# Side-chain replacements in a nanobody against a DUF116 protein

The target is a DUF116 domain-containing protein from the TACK group.

Target sequence: MPYRFNFDLSAVPRQFFEEILRASYERGIHKRMANKAMYLVRMFKLDELTGLDLQNAITVVEDMLEICIMSEMGRRKFGNAKRKALFLPHCSRKYMDSRCKAIFDESIPSYLCQKCSSDCLIRRAIEIAEERGYDVYVVPGGSCIPKILERGGYDAVVGVACGMELKLASKFLSNIPAQGIPLVKNGCSLTRFDLDSLKRALI

Starting nanobody, numbered sequentially along the chain: QVQLQESGGGLVEAGGSLRLSCLGSGLISSFRLVGWFRQAPGKEREFVASIDLRDGKLNYADSVKGRFTISRDNAKNTVYLQMSSLKPEDTAVYYCAGFSNPTPDVWGQGTQVTVSS

This is the structural model for those sequences.
């Protein structure tokens, strides 16, 4: 269920995420998803930025828009949540080798971050989320999430994953308000996500 | 929440030894992992050593391997960092930190170690 291709939108202008959010509130957006995605791909030249063919770029942006729409609906239900969880992908760590001192606790399962590098995206996300009262899990894969949720008694969930994985996960998390932050760079390592979008979601 | 307090820092000549202590206000075994970190002026905080309190596994930064030893004494509720063969490059503020999922990590205030040449 990951994309059959890699992409890297890390250099996309900030305005792109603002436009995705704005589009998620447009009346009738459900009938215009592909057209809006094509418009955004052309406006920000995302096929040139990523090297993807036009159709694959449109698919990625359309998935991001769909996730944003679903997340804004879920966000409206966060208001009274007391037990909140954040799920982060382990592949967004700055290092995937022994330079990262995180240890994997298989009983959870989750990686325990030791906050080694100040510029690690996972560390920065953990610090923001903990300050805002979230329990944070750095998971090896999405299949771990149902097990953690069964034990945790969470009222709200924020998840970071590729857009295809978030779309599939939303079909299985129907009873808990949820927001998703799609990866802007996918792959097996050094994946990335927009930290400002995450900050907005962590209410 | 368990709080951590470092002690044992000071001024020591190159080649000397020093033992740092990390004492918990409650049981340090409530953490999964306790680690030592250090930060020299103008540099990022860096990992020094850690002990996994569940299985006893130790980990060391390459720069201190063979010179530093992390250990624990459960009766005294303390984790130690034994430093030997100290170099001027080891000069830093040393912090201990406790880690557990999903709760936030806990950091001590730090203790200064200064190694004179």
């Amino acid at each position: 269920m990951p994309y059959r291709f890699n992409f890297d939108l890390s250099a996309v202008p900030r305005q792109f995420f603002e436009e995705i959010l704005r589009a998620s509130y447009e009346r009738g957006i459900h009938k215009r998803m592909a057209n809006k995605a094509m418009y955004l791909v052309r406006m920000f030249k995302l096929d040139e930025l990523t090297g993807l063919d036009l159709q694959n770029a449109i698919t990625v942006v359309e998935d991001m828009l769909e996730i944003c729409i679903m997340s804004e609906m879920g966000r409206r239900k966060f208001g009274n949540a007391k037990r909140k969880a954040l799920f982060l992908p382990h592949c967004s760590r700055k290092y995937m080798d022994s330079r990262c001192k995180a240890i994997f606790d298989e009983s959870i399962p989750s990686y325990l971050c030791q906050k080694c590098s100040s510029d690690c995206l996972i560390r920065r996300a953990i610090e923001i989320a903990e300050e805002r009262g979230y329990d944070v899990y750095v998971v090896p894969g999405g299949s771990c999430i149902p097990k953690i949720l069964e034990r945790g008694g969470y009222d709200a969930v924020v998840g970071v994953a590729c857009g295809m994985e978030l779309k599939l996960a939303s079909k299985f998390l129907s009873n808990i308000p949820a927001q998703g932050i799609p990866l802007v760079k996918n792959g097996c390592s050094l994946t990335r996500f927009d930290l400002d979008s995450l900050k907005r979601a962590l209410i | 929440q368990v709080q951590l307090q470092e002690s044992g820092g000071g001024l020591v000549e190159a080649g000397g030894s020093l033992r740092l202590s990390c004492l918990g206000s409650g049981l340090i075994s409530s953490f999964r992992l306790v680690g030592w970190f250090r930060q020299a002026p103008g540099k990022e905080r860096e990992f020094v050593a850690s002990i996994d309190l569940r299985d006893g596994k130790l980990n060391y930064a390459d720069s201190v391997k063979g010179r530093f030893t992390i250990s624990r004494d459960n009766a005294k509720n303390t984790v130690y960092l034994q430093m030997s063969s100290l170099k001027p490059e080891d000069t830093a503020v040393y912090y201990c930190a406790g880690f557990s999922n999903p709760t936030p990590d806990v950091w001590g205030q730090g203790t200064q170690v200064t190694v004179s040449s």

All structures and binding effects here come from computed models of the complex, not from measurements.

## p.Ser50Asp

With p.Ser50Asp in CDR2, the modelled interaction gets much weaker. The original serine only grazes target Gln114, and the aspartate variant has no reliable pose from which to read new contacts. One possibility is that a carboxylate is costly to desolvate here, even with target Lys101 nearby. The starting design remains the baseline.

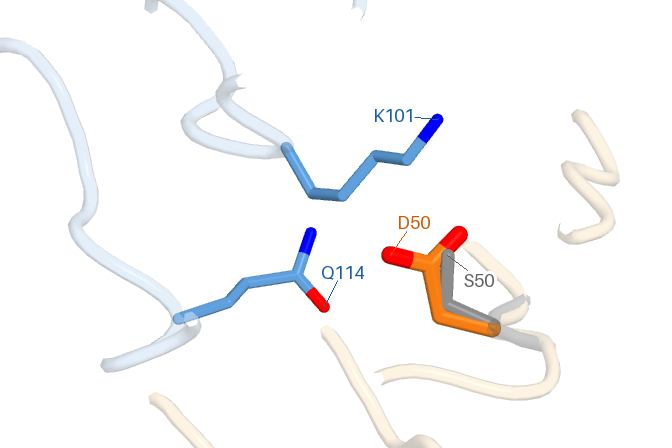
The p.Ser50Asp replacement overlaid on the baseline pose, with the old side chain gray, the new one orange, and target Lys101 and Gln114 blue. Dashes in these pictures mark polar contacts in a single prediction; the description keeps to bonds found in a majority of the models.

## p.Asp52Ala

The CDR2 replacement p.Asp52Ala also weakens the modelled interaction sharply. Binder Asp52 makes only a glancing contact with target Ile103, yet with alanine the nanobody cannot be placed confidently. That contact does not explain so large a loss, although the aspartate may help hold the loop in shape.

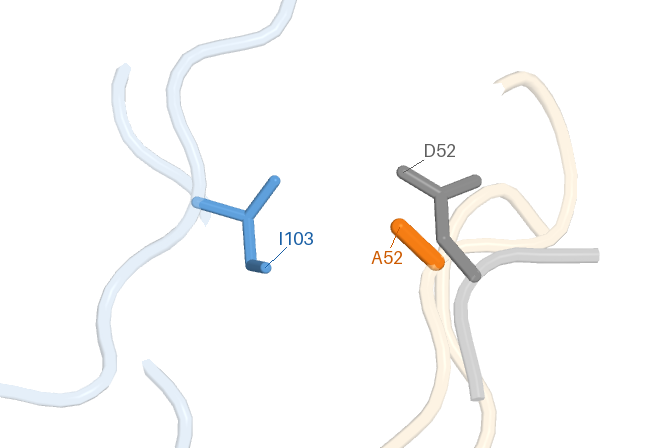
The p.Asp52Ala replacement beside target Ile103.

## p.Pro102Tyr

In CDR3, p.Pro102Tyr gives a far weaker modelled interaction. The proline rests against Asp135 and Tyr137 on a target strand, whereas the tyrosine variant finds no convincing pose. Proline is compact and restricts its own backbone, and a large aromatic side chain probably sacrifices both the fit and that restraint.

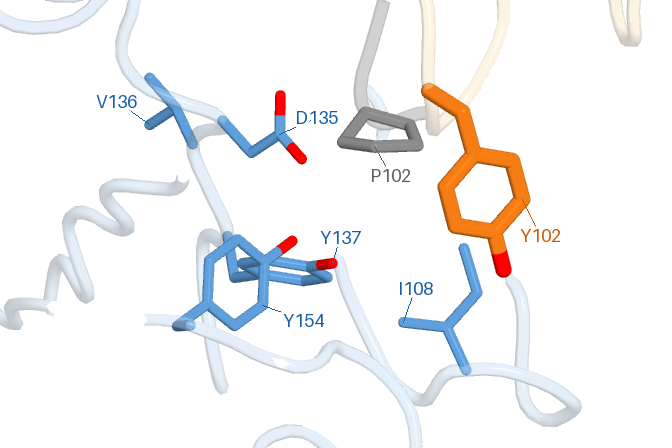
The p.Pro102Tyr replacement overlaid on the baseline pose near target Asp135, Val136, Tyr137 and Tyr154.

## p.Ser50Leu

The modelled interaction becomes much weaker with p.Ser50Leu. Serine's light touch on target Gln114 gives way to a complex too uncertain to interpret. Since neutral leucine fares poorly just as aspartate does, charge cannot be the whole story, and limited room at this CDR2 position may contribute.

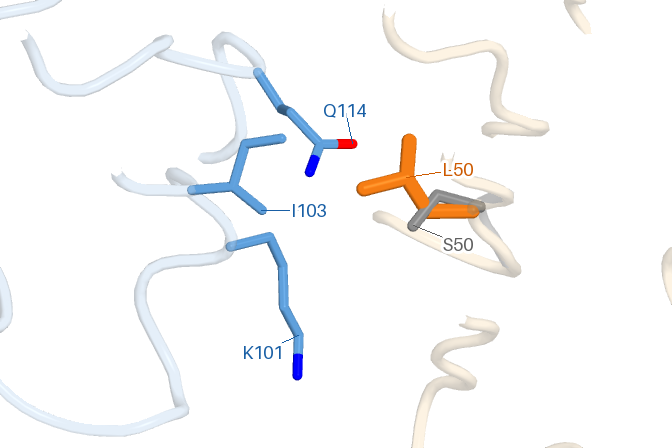
The p.Ser50Leu replacement overlaid on the baseline pose with target Lys101, Ile103 and Gln114.

## p.Asn101Asp

Introducing p.Asn101Asp into CDR3 greatly weakens the modelled interaction. The asparagine lies against target Ile108 and Leu112 and hydrogen-bonds to target Ser110, while the variant has no dependable pose. Aspartate is nearly the same shape, so the likely problem is a full negative charge next to two hydrophobic side chains.

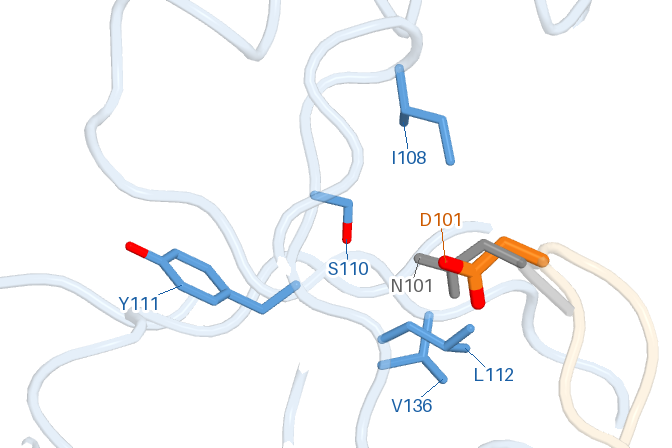
The p.Asn101Asp replacement overlaid on the baseline pose near target Ile108, Ser110 and Leu112.

## p.Asn59Asp

The p.Asn59Asp variant has a much weaker modelled interaction than the baseline. Asn59 in CDR2 just brushes target Lys101, so an acid might seem well placed for a salt bridge. No trustworthy pose emerges, however, and the contacts leave the loss unexplained. A nearby opposite charge does not guarantee a useful pairing.

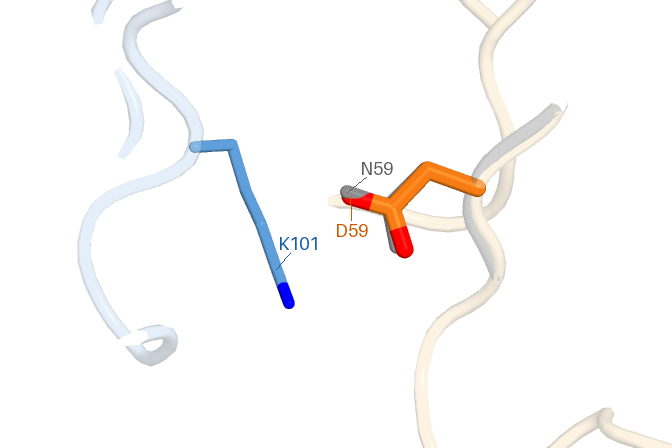
The p.Asn59Asp replacement overlaid on the baseline pose beside target Lys101.

## p.Pro102Leu

With p.Pro102Leu, the modelled interaction again gets far weaker. Proline's packing against target Asp135 and Tyr137 is replaced by no well-defined arrangement. Neither an aliphatic nor an aromatic side chain substitutes here, which suggests that CDR3 depends on proline's shape or stiffness more than on hydrophobic bulk.

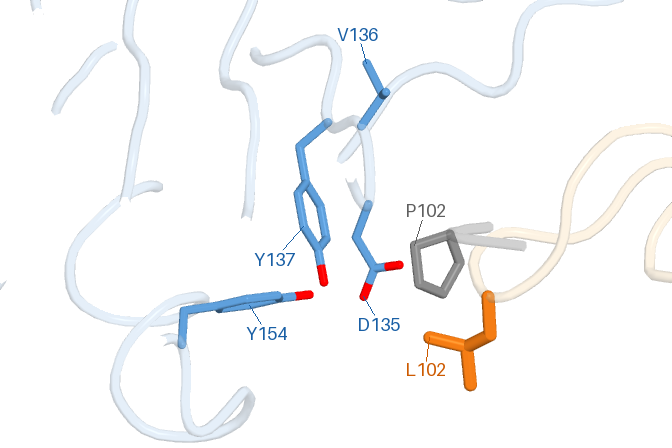
The p.Pro102Leu replacement overlaid on the baseline pose with target Asp135, Val136, Tyr137 and Tyr154.

## p.Asn101Ile

The replacement p.Asn101Ile makes the modelled interaction much stronger. Isoleucine keeps the contacts with target Ile108 and Leu112, trades the hydrogen bond to target Ser110 for packing against that residue, and also reaches target Tyr137.

This patch is largely hydrophobic, so covering it with a branched nonpolar side chain is plausibly worth more than the lost hydrogen bond. That reading fits all three residues seen at this CDR3 position: charged aspartate fares worst, neutral asparagine is intermediate, and isoleucine leads. The variant becomes the baseline.

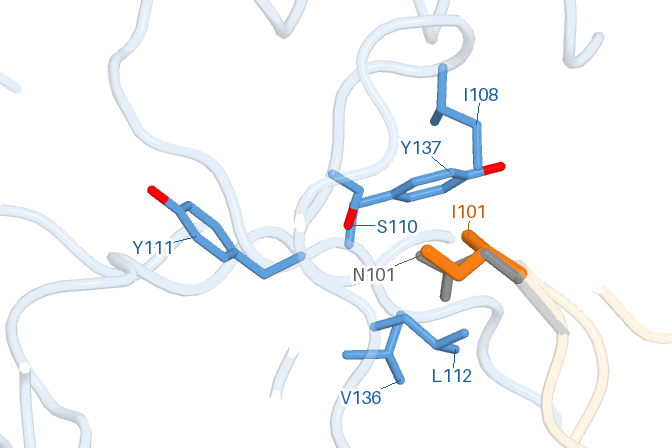
The p.Asn101Ile replacement among target Ile108, Ser110, Leu112 and Tyr137.

## p.Ser50Gly

Removing a CDR2 side chain through p.Ser50Gly leaves the modelled interaction far weaker. The serine still only skims target Gln114, but without it the binding pose is uncertain. Crowding cannot explain a loss with glycine. Taken with aspartate and leucine, the result suggests that this position needs a side chain that is present, small and neutral, perhaps specifically a hydroxyl.

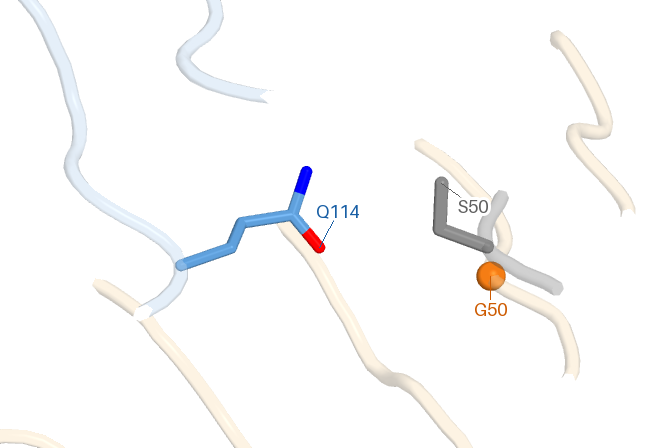
The p.Ser50Gly replacement beside target Gln114.

## p.Thr103Arg

The modelled interaction gets stronger with p.Thr103Arg in CDR3. Threonine makes marginal contact with target Glu130, and arginine has no consistent partner on the target, so the contacts do not explain the gain. An effect on loop conformation or longer-range electrostatics is possible. The replacement joins p.Asn101Ile in the baseline.

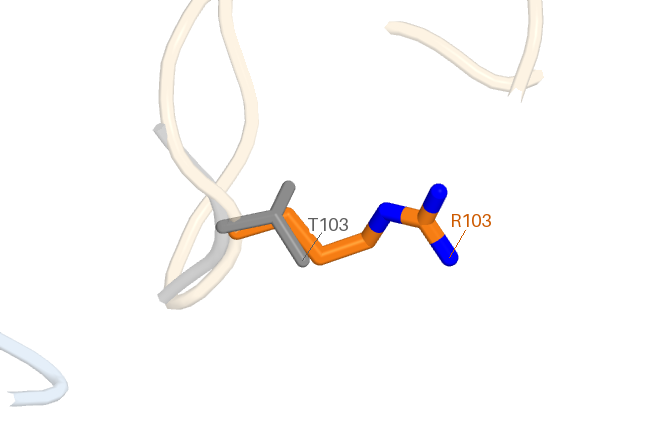
The p.Thr103Arg replacement, with no target residue close enough to be drawn.

## p.Phe99Met

After p.Phe99Met, the modelled interaction is essentially unchanged. The CDR3 phenylalanine sits against target Leu112 and Gln114, while methionine only lightly touches those two and target Cys113.

Elsewhere, binder Phe37 gains packing with target Lys115, binder Phe47 meets target Cys116, and binder Arg45 exchanges a like-charge approach to target Arg123 for a backbone hydrogen bond. Binder Glu44 loses its hydrogen bond to target Ser118, and binder Arg54 its salt bridge to target Asp105. These changes may roughly cancel, and the baseline keeps phenylalanine.

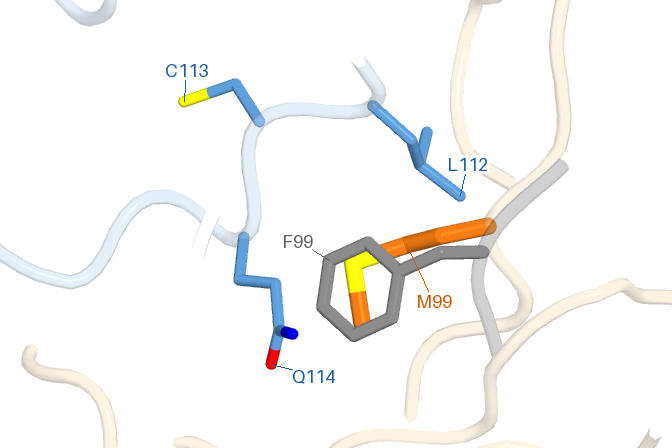
The p.Phe99Met replacement with target Leu112, Cys113 and Gln114.

## p.Arg32Tyr

A much weaker modelled interaction follows p.Arg32Tyr in CDR1. Arginine does two jobs in the baseline, lying against target Ile103 and Leu112 while forming a salt bridge with target Asp105. The tyrosine variant cannot be positioned reliably. A neutral, rigid ring probably cannot reproduce arginine's combination of flexible reach and positive charge.

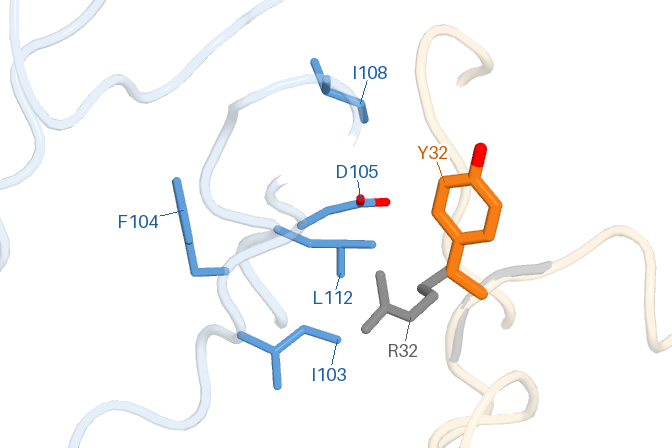
The p.Arg32Tyr replacement overlaid on the baseline pose near target Ile103, Asp105 and Leu112.

## p.Pro104His

The CDR3 replacement p.Pro104His weakens the modelled interaction. Proline is only just in contact with Glu130 on a target helix, whereas histidine both packs against that glutamate and hydrogen-bonds to it. The added contacts therefore do not account for the outcome. Losing proline's backbone restraint may cost more than they return, and the baseline keeps Pro104.

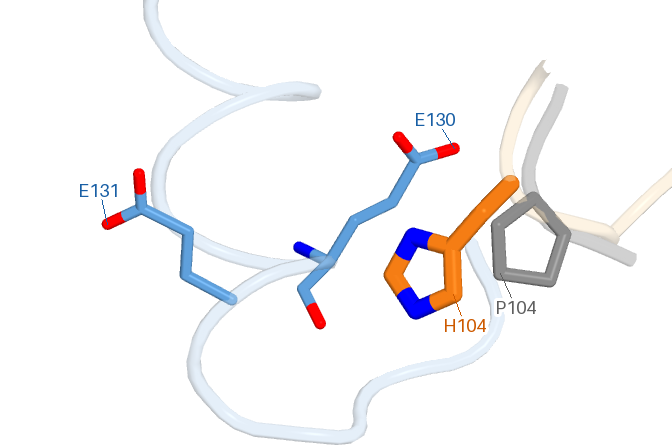
The p.Pro104His replacement beside target Glu130 and Glu131.

## p.Phe99Leu

With p.Phe99Leu, the modelled interaction gets weaker. Phenylalanine spans target Leu112 and Gln114, but leucine retains only the glutamine. The framework contacts gained with methionine appear again, while binder Arg32 loses its packing against target Ile103 and binder Glu44 its hydrogen bond to target Ser118.

Reach may be what matters: the longer methionine still touches target Leu112 and is tolerated, whereas leucine falls short. Phenylalanine stays in the baseline.

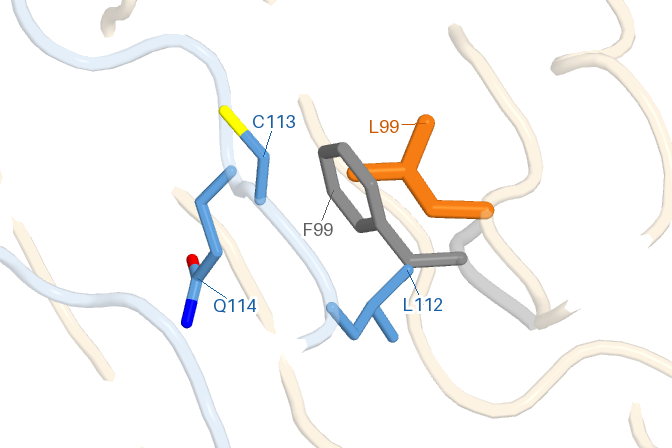
The p.Phe99Leu replacement with target Leu112, Cys113 and Gln114.

## p.Asp105Thr

Making p.Asp105Thr in the binder's CDR3 strengthens the modelled interaction. The aspartate forms a salt bridge with target Lys115 but also sits close to the negatively charged target Glu130. Threonine hydrogen-bonds to both and adds a backbone hydrogen bond to the glutamate. A neutral hydroxyl can donate and accept, which probably suits this mixed-charge site better than an acid.

Binder Phe37, Arg45 and Phe47 gain the same contacts as in the position 99 variants, so those alone are unlikely to explain the improvement. There are losses too: binder Arg32's salt bridge to target Asp105, binder Leu33's packing with target Ile103, and binder Glu44's hydrogen bond to target Ser118. The replacement is carried into the baseline.

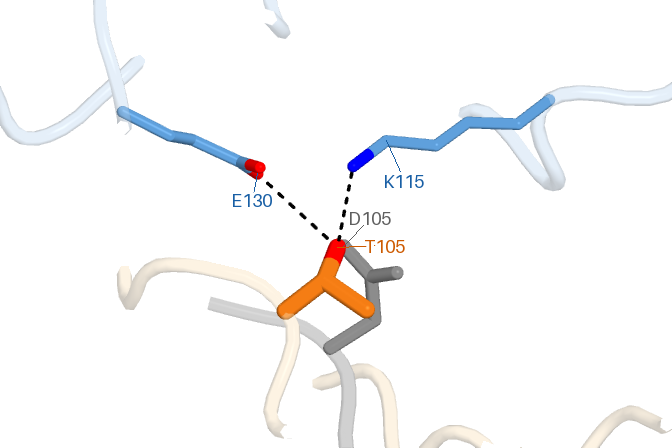
The binder's p.Asp105Thr replacement with target Lys115 and Glu130.

## p.Arg54Ser

The modelled interaction holds about level with p.Arg54Ser in CDR2. This arginine forms a salt bridge with target Asp105 in the starting design but hardly contacts it in the current baseline. Serine makes no persistent target contact, so apparently little is lost or gained. The baseline retains arginine.

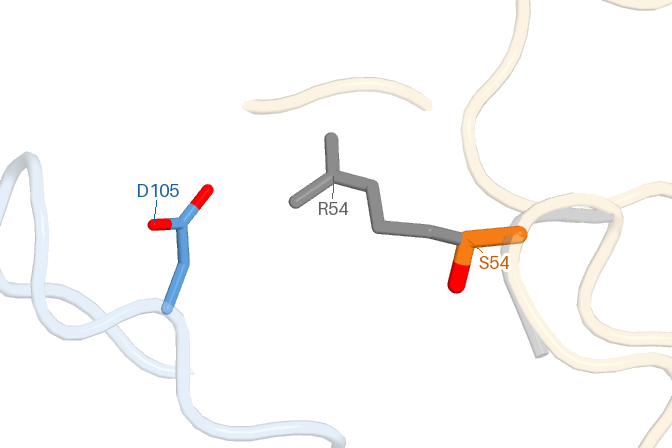
The p.Arg54Ser replacement near target Asp105.

## p.Ser50Asp on the updated baseline

In this background, p.Ser50Asp once more makes the modelled interaction much weaker. Binder Ser50 now hydrogen-bonds to target Gln114, while the aspartate variant again lacks a credible pose. The CDR3 changes do not rescue the replacement, which supports the inference that a small, neutral hydroxyl suits this spot.

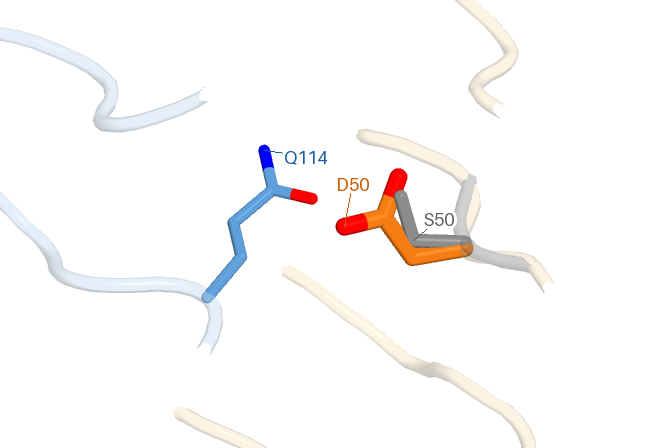
The p.Ser50Asp replacement overlaid on the updated baseline pose beside target Gln114.

## The resulting design

The best design combines p.Asn101Ile, p.Thr103Arg and p.Asp105Thr, all in CDR3. Its modelled interaction is much stronger than that of the starting nanobody, and its interface is predicted with confidence.

Final sequence: QVQLQESGGGLVEAGGSLRLSCLGSGLISSFRLVGWFRQAPGKEREFVASIDLRDGKLNYADSVKGRFTISRDNAKNTVYLQMSSLKPEDTAVYYCAGFSIPRPTVWGQGTQVTVSS

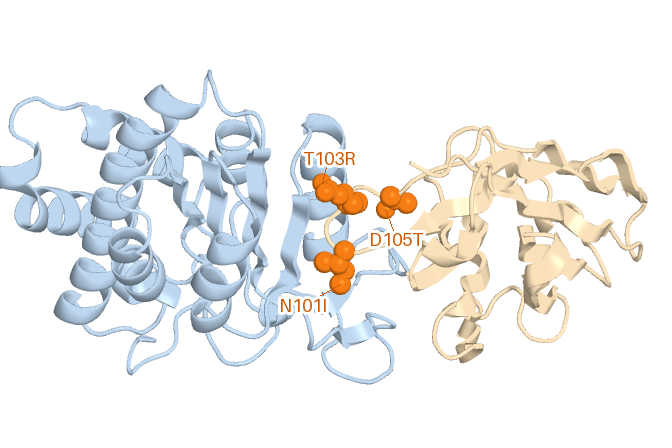
The whole final complex, with the target pale blue, the binder pale orange and the side chains that differ from the start as orange spheres.

## What this target wants from a binder

The predictions favor a CDR3 that covers the target's hydrophobic patch. The largest gain comes from isoleucine at binder position 101, against target Ile108, Ser110, Leu112 and Tyr137. Binder position 99 appears to need enough reach for target Leu112 and Gln114, which phenylalanine or methionine supplies. Proline is favored at binder position 102, where it packs on the target strand and makes a backbone-to-backbone hydrogen bond with target Val136, and at binder position 104, beside target Glu130.

Between target Lys115 and Glu130, the models prefer neutral threonine to aspartate at binder position 105. They also prefer arginine to threonine at binder position 103, for unclear reasons, since it ends up near the like charge of target Arg83. Outside CDR3, they favor keeping binder Arg32, Ser50, Asp52 and Asn59, which in the final complex meet target Leu112, Gln114, Ile103 and Lys101, respectively. Framework Phe37, Arg45 and Phe47 add contacts but are untested, and binder position 54 tolerates serine.

In the binder, the predictions argue against new acids at positions 50, 59 and 101, leucine or glycine at 50, alanine at 52, tyrosine at 32, leucine at 99, and bulkier residues in place of either CDR3 proline. They also caution against treating a lightly contacting residue as free to change, since several of the largest predicted losses come at positions that scarcely touch the target.